The target is a DsrH/TusB family sulfur metabolism protein from Psychrosphaera.

Target sequence: MNQTTLHLIFSPDAWTKAKPLVDVNDQVLLLQDAVYLVAKNDLGHNCKQVFVRQLDMSARNIHPAADYIVIDDTKWVELTTAAHNLISW

Starting minibinder sequence: MSEAERRRRESKVNQFISTREREIANFERLLKELDDSSDDDKKKRKIYEIDKESLKRLKELFKAQLN

Computed backbone of the complex, before any changes:
Amino acid sequence: MNQTTLHLIFSPDAWTKAKPLVDVNDQVLLLQDAVYLVAKNDLGHNCKQVFVRQLDMSARNIHPAADYIVIDDTKWVELTTAAHNLISW
Amino acid sequence: MSEAERRRRESKVNQFISTREREIANFERLLKELDDSSDDDKKKRKIYEIDKESLKRLKELFKAQLN
């Protein structure tokens, strides 16, 4: 089985800590204050799957660039339960 | 999915829920301490309430996804 890791990133500081440990085939979900990172669309990493939670962006009046996958809470739970490995930052 | 895999997922989900409960309590404390005398505090209150309610809703969704 493929051991894909889902990284939950709750702040820009958390992304700074997580970034060197994220593999290109991992999944990244930006949550809460971490959604401010999408405003510049520059995470400095070539991770293929970067998700952002729609409610967090709306609360902060942020609109993502096209390369981010906007998700709702149902998809968030789906990603979390399907992930073989889960890391919260 | 094997029973061993199910147990590992359930353990991860329950630990995840427990962590979110601590975060919810932290938001409740932050909300009690806010002074709405500034525009910054008013913005913080709105965001904290959304983040708190979001974590509560997420807990319910996790419970619904366990078998």

All structures and changes in binding described here come from computation, not experiment.

## Mutant 1: positions 9, 51 and 58

R9→M + D51→S + L58→E is predicted to reduce affinity compared with the starting design, which serves as the reference until bettered. On binder helix 2, D51 originally forms a salt bridge with target R60, and L58 rests against target W76. Removing that ion pair or putting a carboxylate beside the indole could be costly, but the mutant cannot be placed reliably on the target.

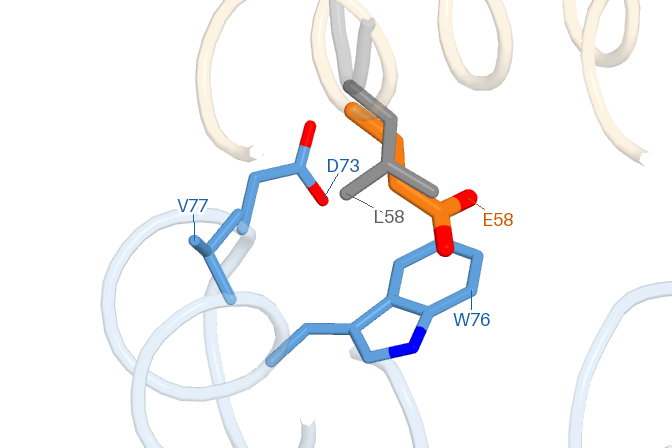
L58→E overlaid on the reference pose near target D73, W76 and V77, with the old side chain gray, the new orange and target residues blue. These views use one predicted model apiece and draw its polar contacts as dashes; the description keeps to bonds found in a majority of the models.

## Mutant 2: position 12

The expected consequence of K12→N is preserved binding. The lysine, on helix 1, only grazes target A83 and H84. Asparagine also brushes N85 and L86, but neither side chain engages firmly, which may explain the indifference. The reference stands.

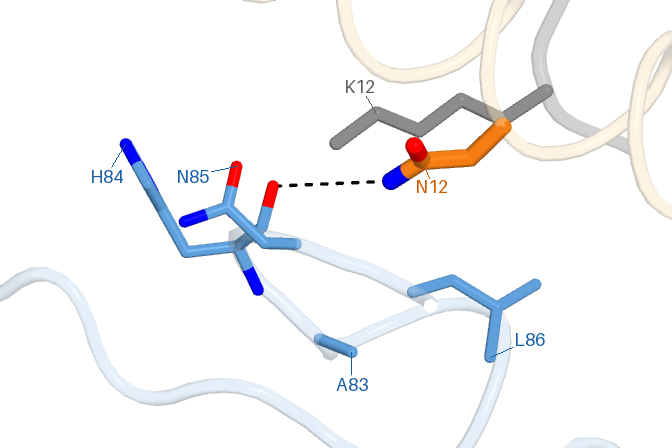
K12→N beside target A83, H84, N85 and L86.

## Mutant 3: positions 23 and 27

In the E23→Y + F27→K mutant, modelled recognition about equals that of the reference. On helix 1, Y23 lies against target F10 and hydrogen-bonds to the W89 backbone, while K27 gives up packing against target Q32 and brings positive charge near R60. A gain and a loss may cancel; neither substitution is kept.

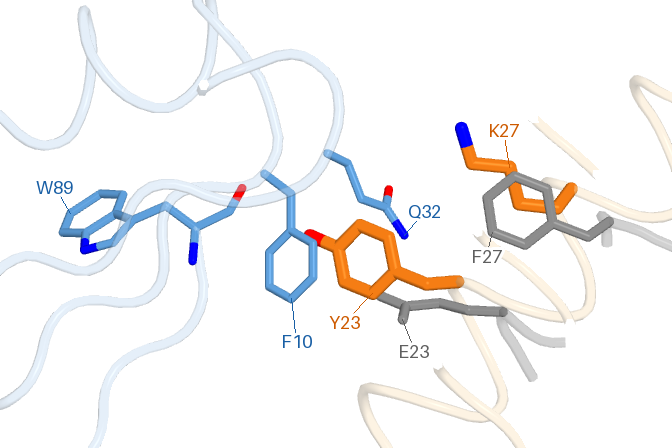
E23→Y + F27→K with target F10, Q32 and W89.

## Mutant 4: positions 12 and 16

For K12→H + F16→Y, computed binding persists essentially unchanged. Binder H12 meets target N85, and Y16, a helical turn away, retains target L8 while exchanging L86 for W76. Binder R8 and R20 also gain contacts, yet no net benefit follows, and the reference stays.

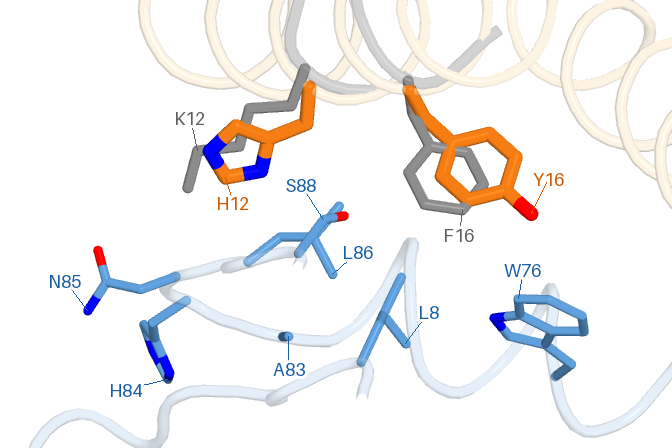
K12→H + F16→Y near target L8, W76, N85 and L86.

## Mutant 5: positions 51, 54 and 65

D51→H + S54→Y + Q65→I is predicted to lower affinity relative to the reference and is dropped. Along helix 2, the original residues pair with target R60, hydrogen-bond to R53 and touch V77, respectively. A lost salt bridge or crowding by tyrosine is plausible, but there is no dependable model of this complex.

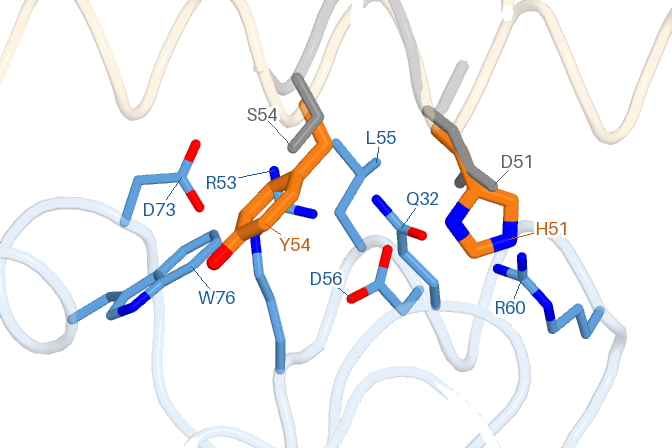
S54→Y + D51→H overlaid on the reference pose near target Q32, R53, D56 and R60.

## Mutant 6: position 58

The predicted consequence of L58→V is greatly strengthened binding. Valine keeps the contact with target W76 and adds D73. On helix 1, binder K12 gains a hydrogen bond to the target T80 backbone and contact with L86, while binder R20 reaches target F10. The shorter side chain may let both helices settle more snugly. This mutant becomes the reference.

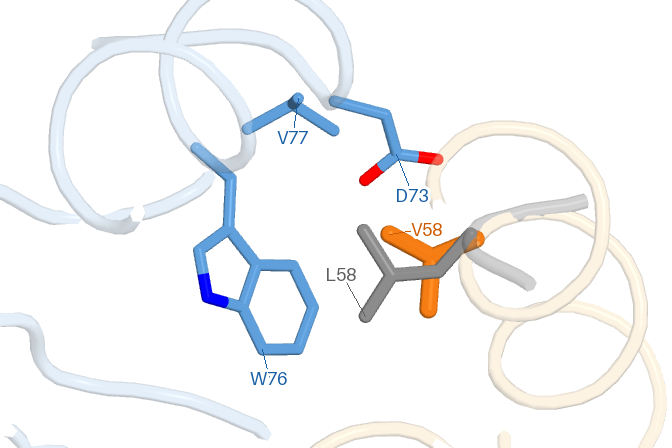
L58→V against target D73, W76 and V77.

## Mutant 7: positions 47 and 55

With I47→L + L55→Y, modelled recognition is poorer than in the reference. Binder L47 still meets target A59 and R60, and Y55 adds a hydrogen bond to target Q32 and packing against R53 and W76. However, binder K12 loses target L86, and binder R20 loses target F10 and S88. Added bulk on helix 2 may shift helix 1; the pair is discarded.

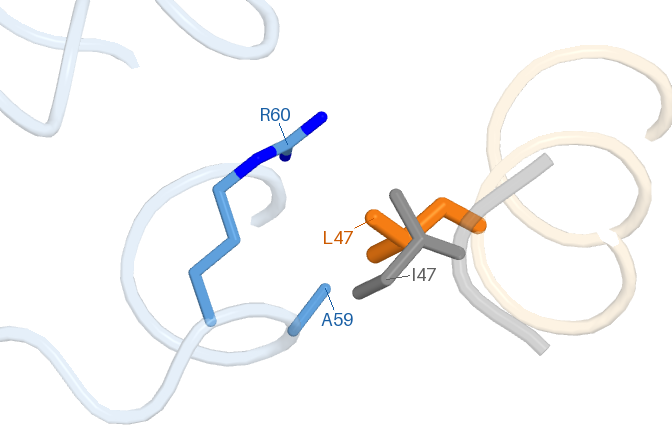
I47→L beside target A59 and R60.

## Mutant 8: positions 12, 50 and 51

For K12→W + I50→M + D51→T, binding is expected to deteriorate sharply, so the reference remains. Binder K12 donates hydrogen bonds to the target backbone at T80, T81 and A83, an arrangement a bulky indole is unlikely to reproduce. Threonine cannot ion-pair with target R60, and methionine replaces the isoleucine against target A59. No trustworthy bound structure emerges to separate these effects.

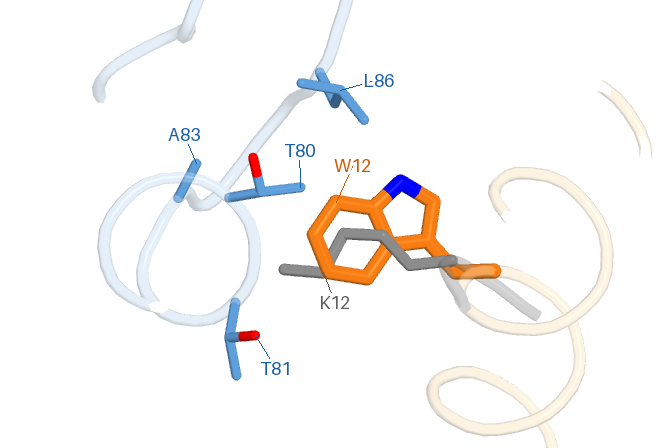
K12→W with target T80, T81, A83 and L86.

## Mutant 9: positions 20 and 27

R20→K + F27→I is predicted to cut affinity far below that of the reference and is not kept. Binder R20 lies against target F10 and hydrogen-bonds to S88, whereas lysine merely skims F10. Isoleucine likewise hardly reaches target Q32, and packing is lost elsewhere on both helices. Each substitution removes a flat group, guanidinium or phenyl, that may cover this surface better.

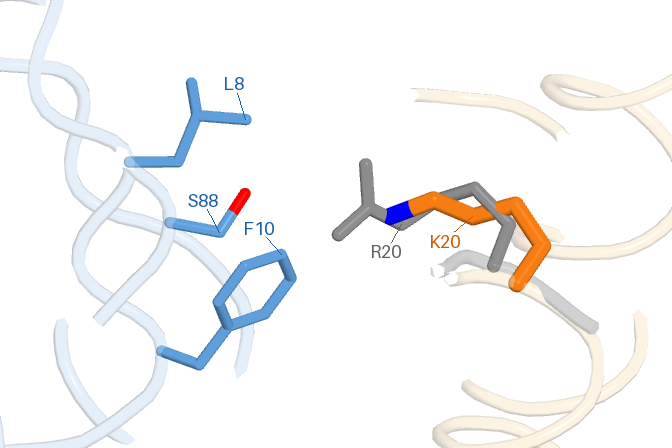
R20→K near target L8, F10 and S88.

## Mutant 10: positions 23, 47 and 62

The computed consequence of E23→I + I47→V + F62→V is severely weakened binding. In the reference, which is retained, these positions cover target F10, A59 with R60, and V77 with T80, respectively. Both valines offer less nonpolar surface, possibly loosening the two ends of helix 2, though the mutant's placement is too uncertain to tell.

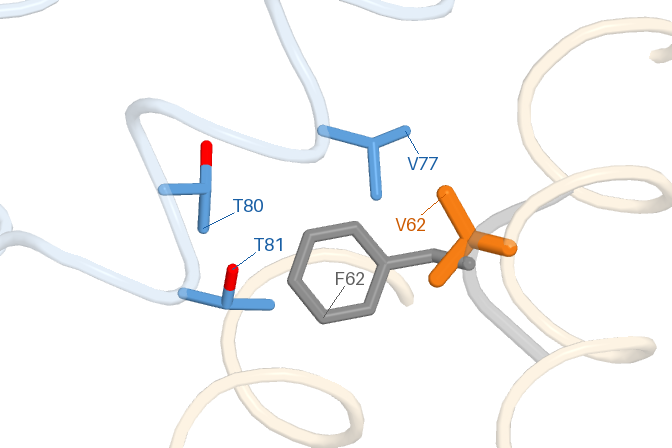
F62→V near target V77, T80 and T81.

## Mutant 11: positions 12 and 16

In the K12→N + F16→A mutant, predicted recognition is much improved over the reference. Alanine surrenders the ring's contacts with target L8, W76 and L86. Binder N12 hydrogen-bonds to the target backbone at T80 and A83, and binder R8 now does so at T81 and A83. Since K12→N alone is neutral in the starting design, removing the ring may be what lets helix 1 form this network, although the backgrounds differ. Both substitutions enter the reference.

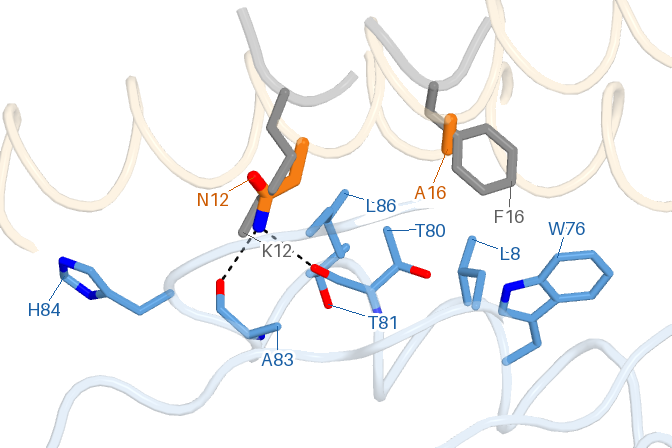
K12→N + F16→A among target L8, W76, T80, A83 and L86.

## Mutant 12: position 58

For V58→A, modelled binding deteriorates. Alanine still touches target W76 but no longer reaches D73. Taken with the leucine result, this suggests a size optimum, with leucine too large and alanine too small. Valine stays.

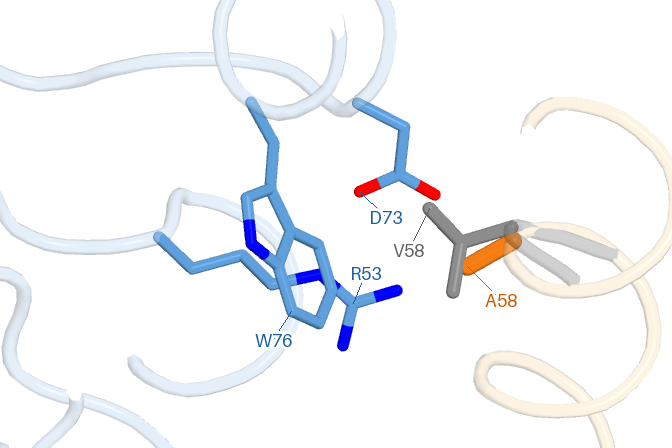
V58→A beside target R53, D73 and W76.

## Mutant 13: position 9

R9→M is predicted to preserve the affinity of the reference. Either side chain leans from helix 1 onto target T81, so the contact seems to depend on an aliphatic stretch more than on charge. Arginine is retained.

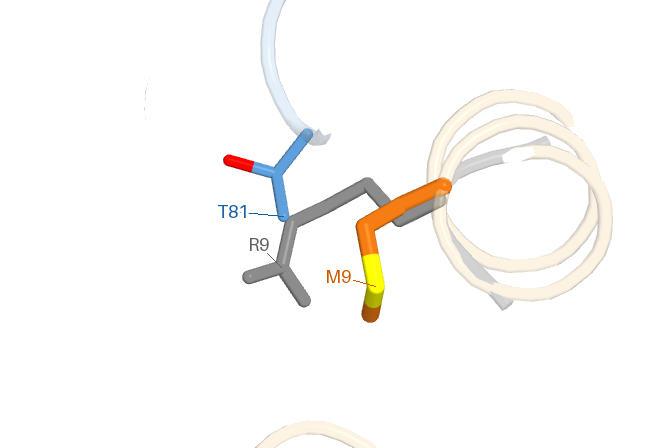
R9→M against target T81.

## Mutant 14: position 50

The modelled consequence of I50→E is preserved binding. Glutamate contacts target A59 as isoleucine does, perhaps through its methylenes while the carboxylate stays solvated. The reference keeps isoleucine.

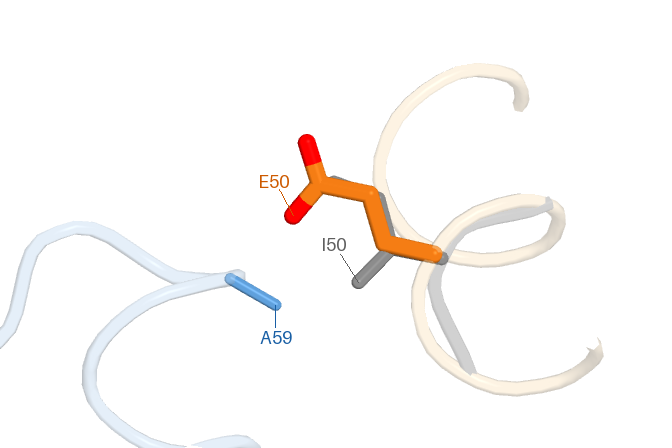
I50→E against target A59.

## Mutant 15: positions 9 and 27

With R9→M + F27→Y, computed recognition roughly matches the reference. Methionine again meets target T81, and tyrosine keeps a ring against target Q32 while adding a hydrogen bond to it. That bond may only repay the cost of displacing water. Neither substitution is adopted here.

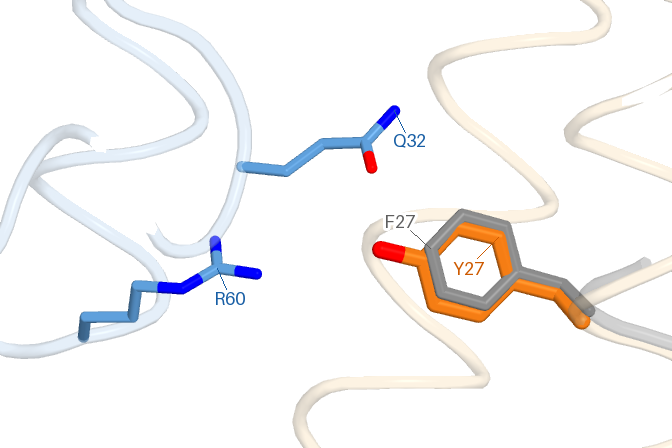
F27→Y near target Q32 and R60.

## Mutant 16: positions 16, 20 and 51

For A16→I + R20→F + D51→Y, predicted binding deteriorates greatly, and the set is rejected. Binder I16 restores bulk against target L8, W76 and L86, and F20 maintains contact with target W76. Binder Y51 touches target R60 without a salt bridge, while binder I47 and I50 lose their packing. The missing charge and renewed bulk at position 16 are both plausible causes.

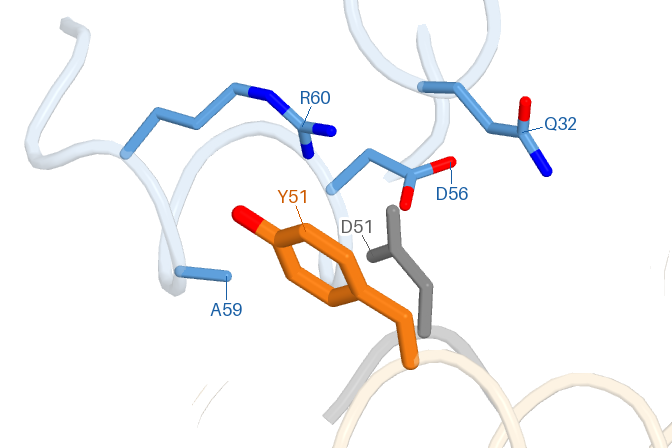
D51→Y among target Q32, D56, A59 and R60.

## Mutant 17: positions 8, 20 and 27

R8→Y + R20→Y + F27→H is expected to reduce affinity, leaving the reference in place. Binder Y8 stays against target H84 but lacks arginine's hydrogen bonds to the T81 and A83 backbone, and H27 scarcely meets target Q32. New hydrogen bonds from binder Y20 and T19 to target W76 and S88, respectively, apparently fail to compensate.

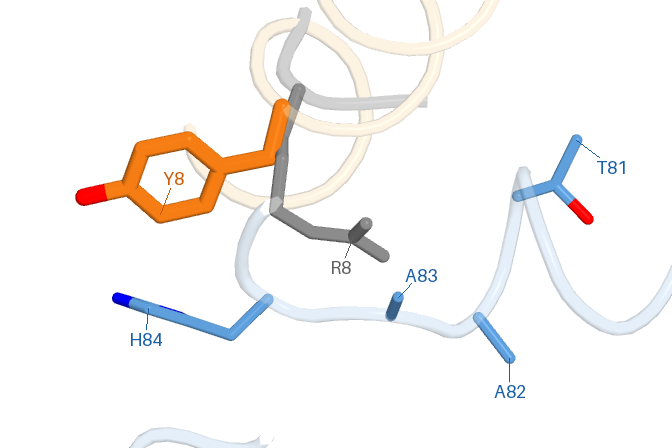
R8→Y beside target T81, A82, A83 and H84.

## Mutant 18: position 27

The predicted consequence of F27→R is much weaker binding. Arginine trades ring packing against target Q32 for a hydrogen bond, and binder S54 loses its backbone hydrogen bond to target R53. Lost packing may be responsible; lysine is tolerated here in mutant 3, but alongside a possibly compensating Y23. The reference is unchanged.

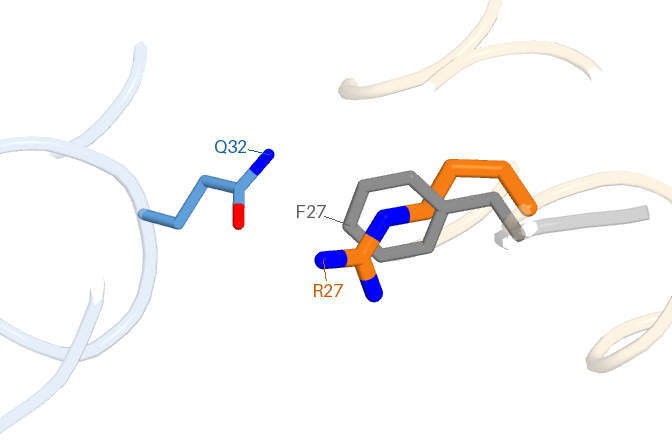
F27→R beside target Q32.

## Mutant 19: positions 20, 23 and 27

In the R20→I + E23→Q + F27→Y mutant, modelled recognition improves on the reference. Binder I20 presents a nonpolar surface to target W76, Q23 adds packing against target Q32, and Y27 hydrogen-bonds to that same glutamine. Binder T19 also engages target F10 and S88. Because Y27 appears neutral in mutant 15, the gain may come from the two charge removals or from the combination. All three substitutions are kept.

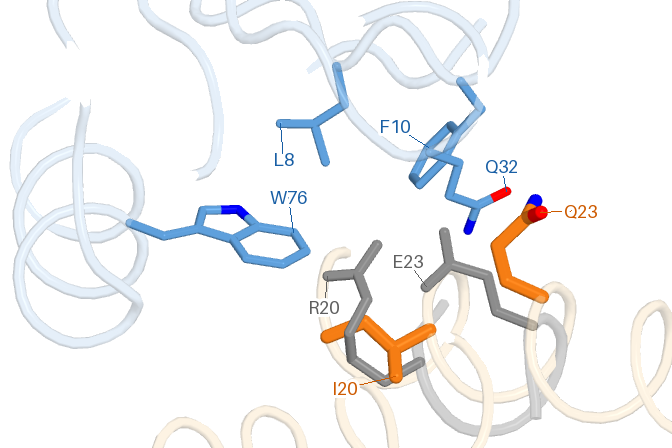
E23→Q + R20→I with target L8, F10, Q32 and W76.

## What the target asks of a binder

Mutant 19 is the best design overall, predicted to bind far better than the start. It carries K12→N + F16→A + R20→I + E23→Q + F27→Y + L58→V.

Final sequence: MSEAERRRRESNVNQAISTIERQIANYERLLKELDDSSDDDKKKRKIYEIDKESLKRVKELFKAQLN

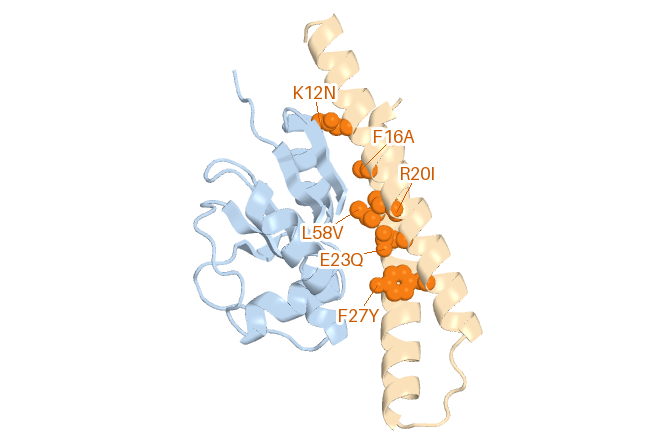
The final complex, with the target pale blue, the binder pale orange and side chains that differ from the start as orange spheres.

On binder helix 1, the predictions favor hydrogen-bond donors, R8 and N12, facing the target backbone from T80 to A83, together with a small residue at position 16. Further along, they favor nonpolar I20 against target W76, combined with neutral Q23 and a phenylalanine or tyrosine at position 27 around target Q32.

On helix 2, they favor valine at position 58, between leucine and alanine in size, against target D73 and W76. Binder D51, S54 and F62 seem worth keeping opposite target R60, R53 and V77, respectively, although each is replaced only in combination. Binder position 9 tolerates methionine, and position 50 glutamate.

The predictions argue against arginine at position 27 and, less directly, against tryptophan at 12, a charge at 58 or loss of the carboxylate at 51. Added contacts alone are a poor guide: both large predicted gains come with smaller side chains and new hydrogen bonds to the target backbone from elsewhere on the binder.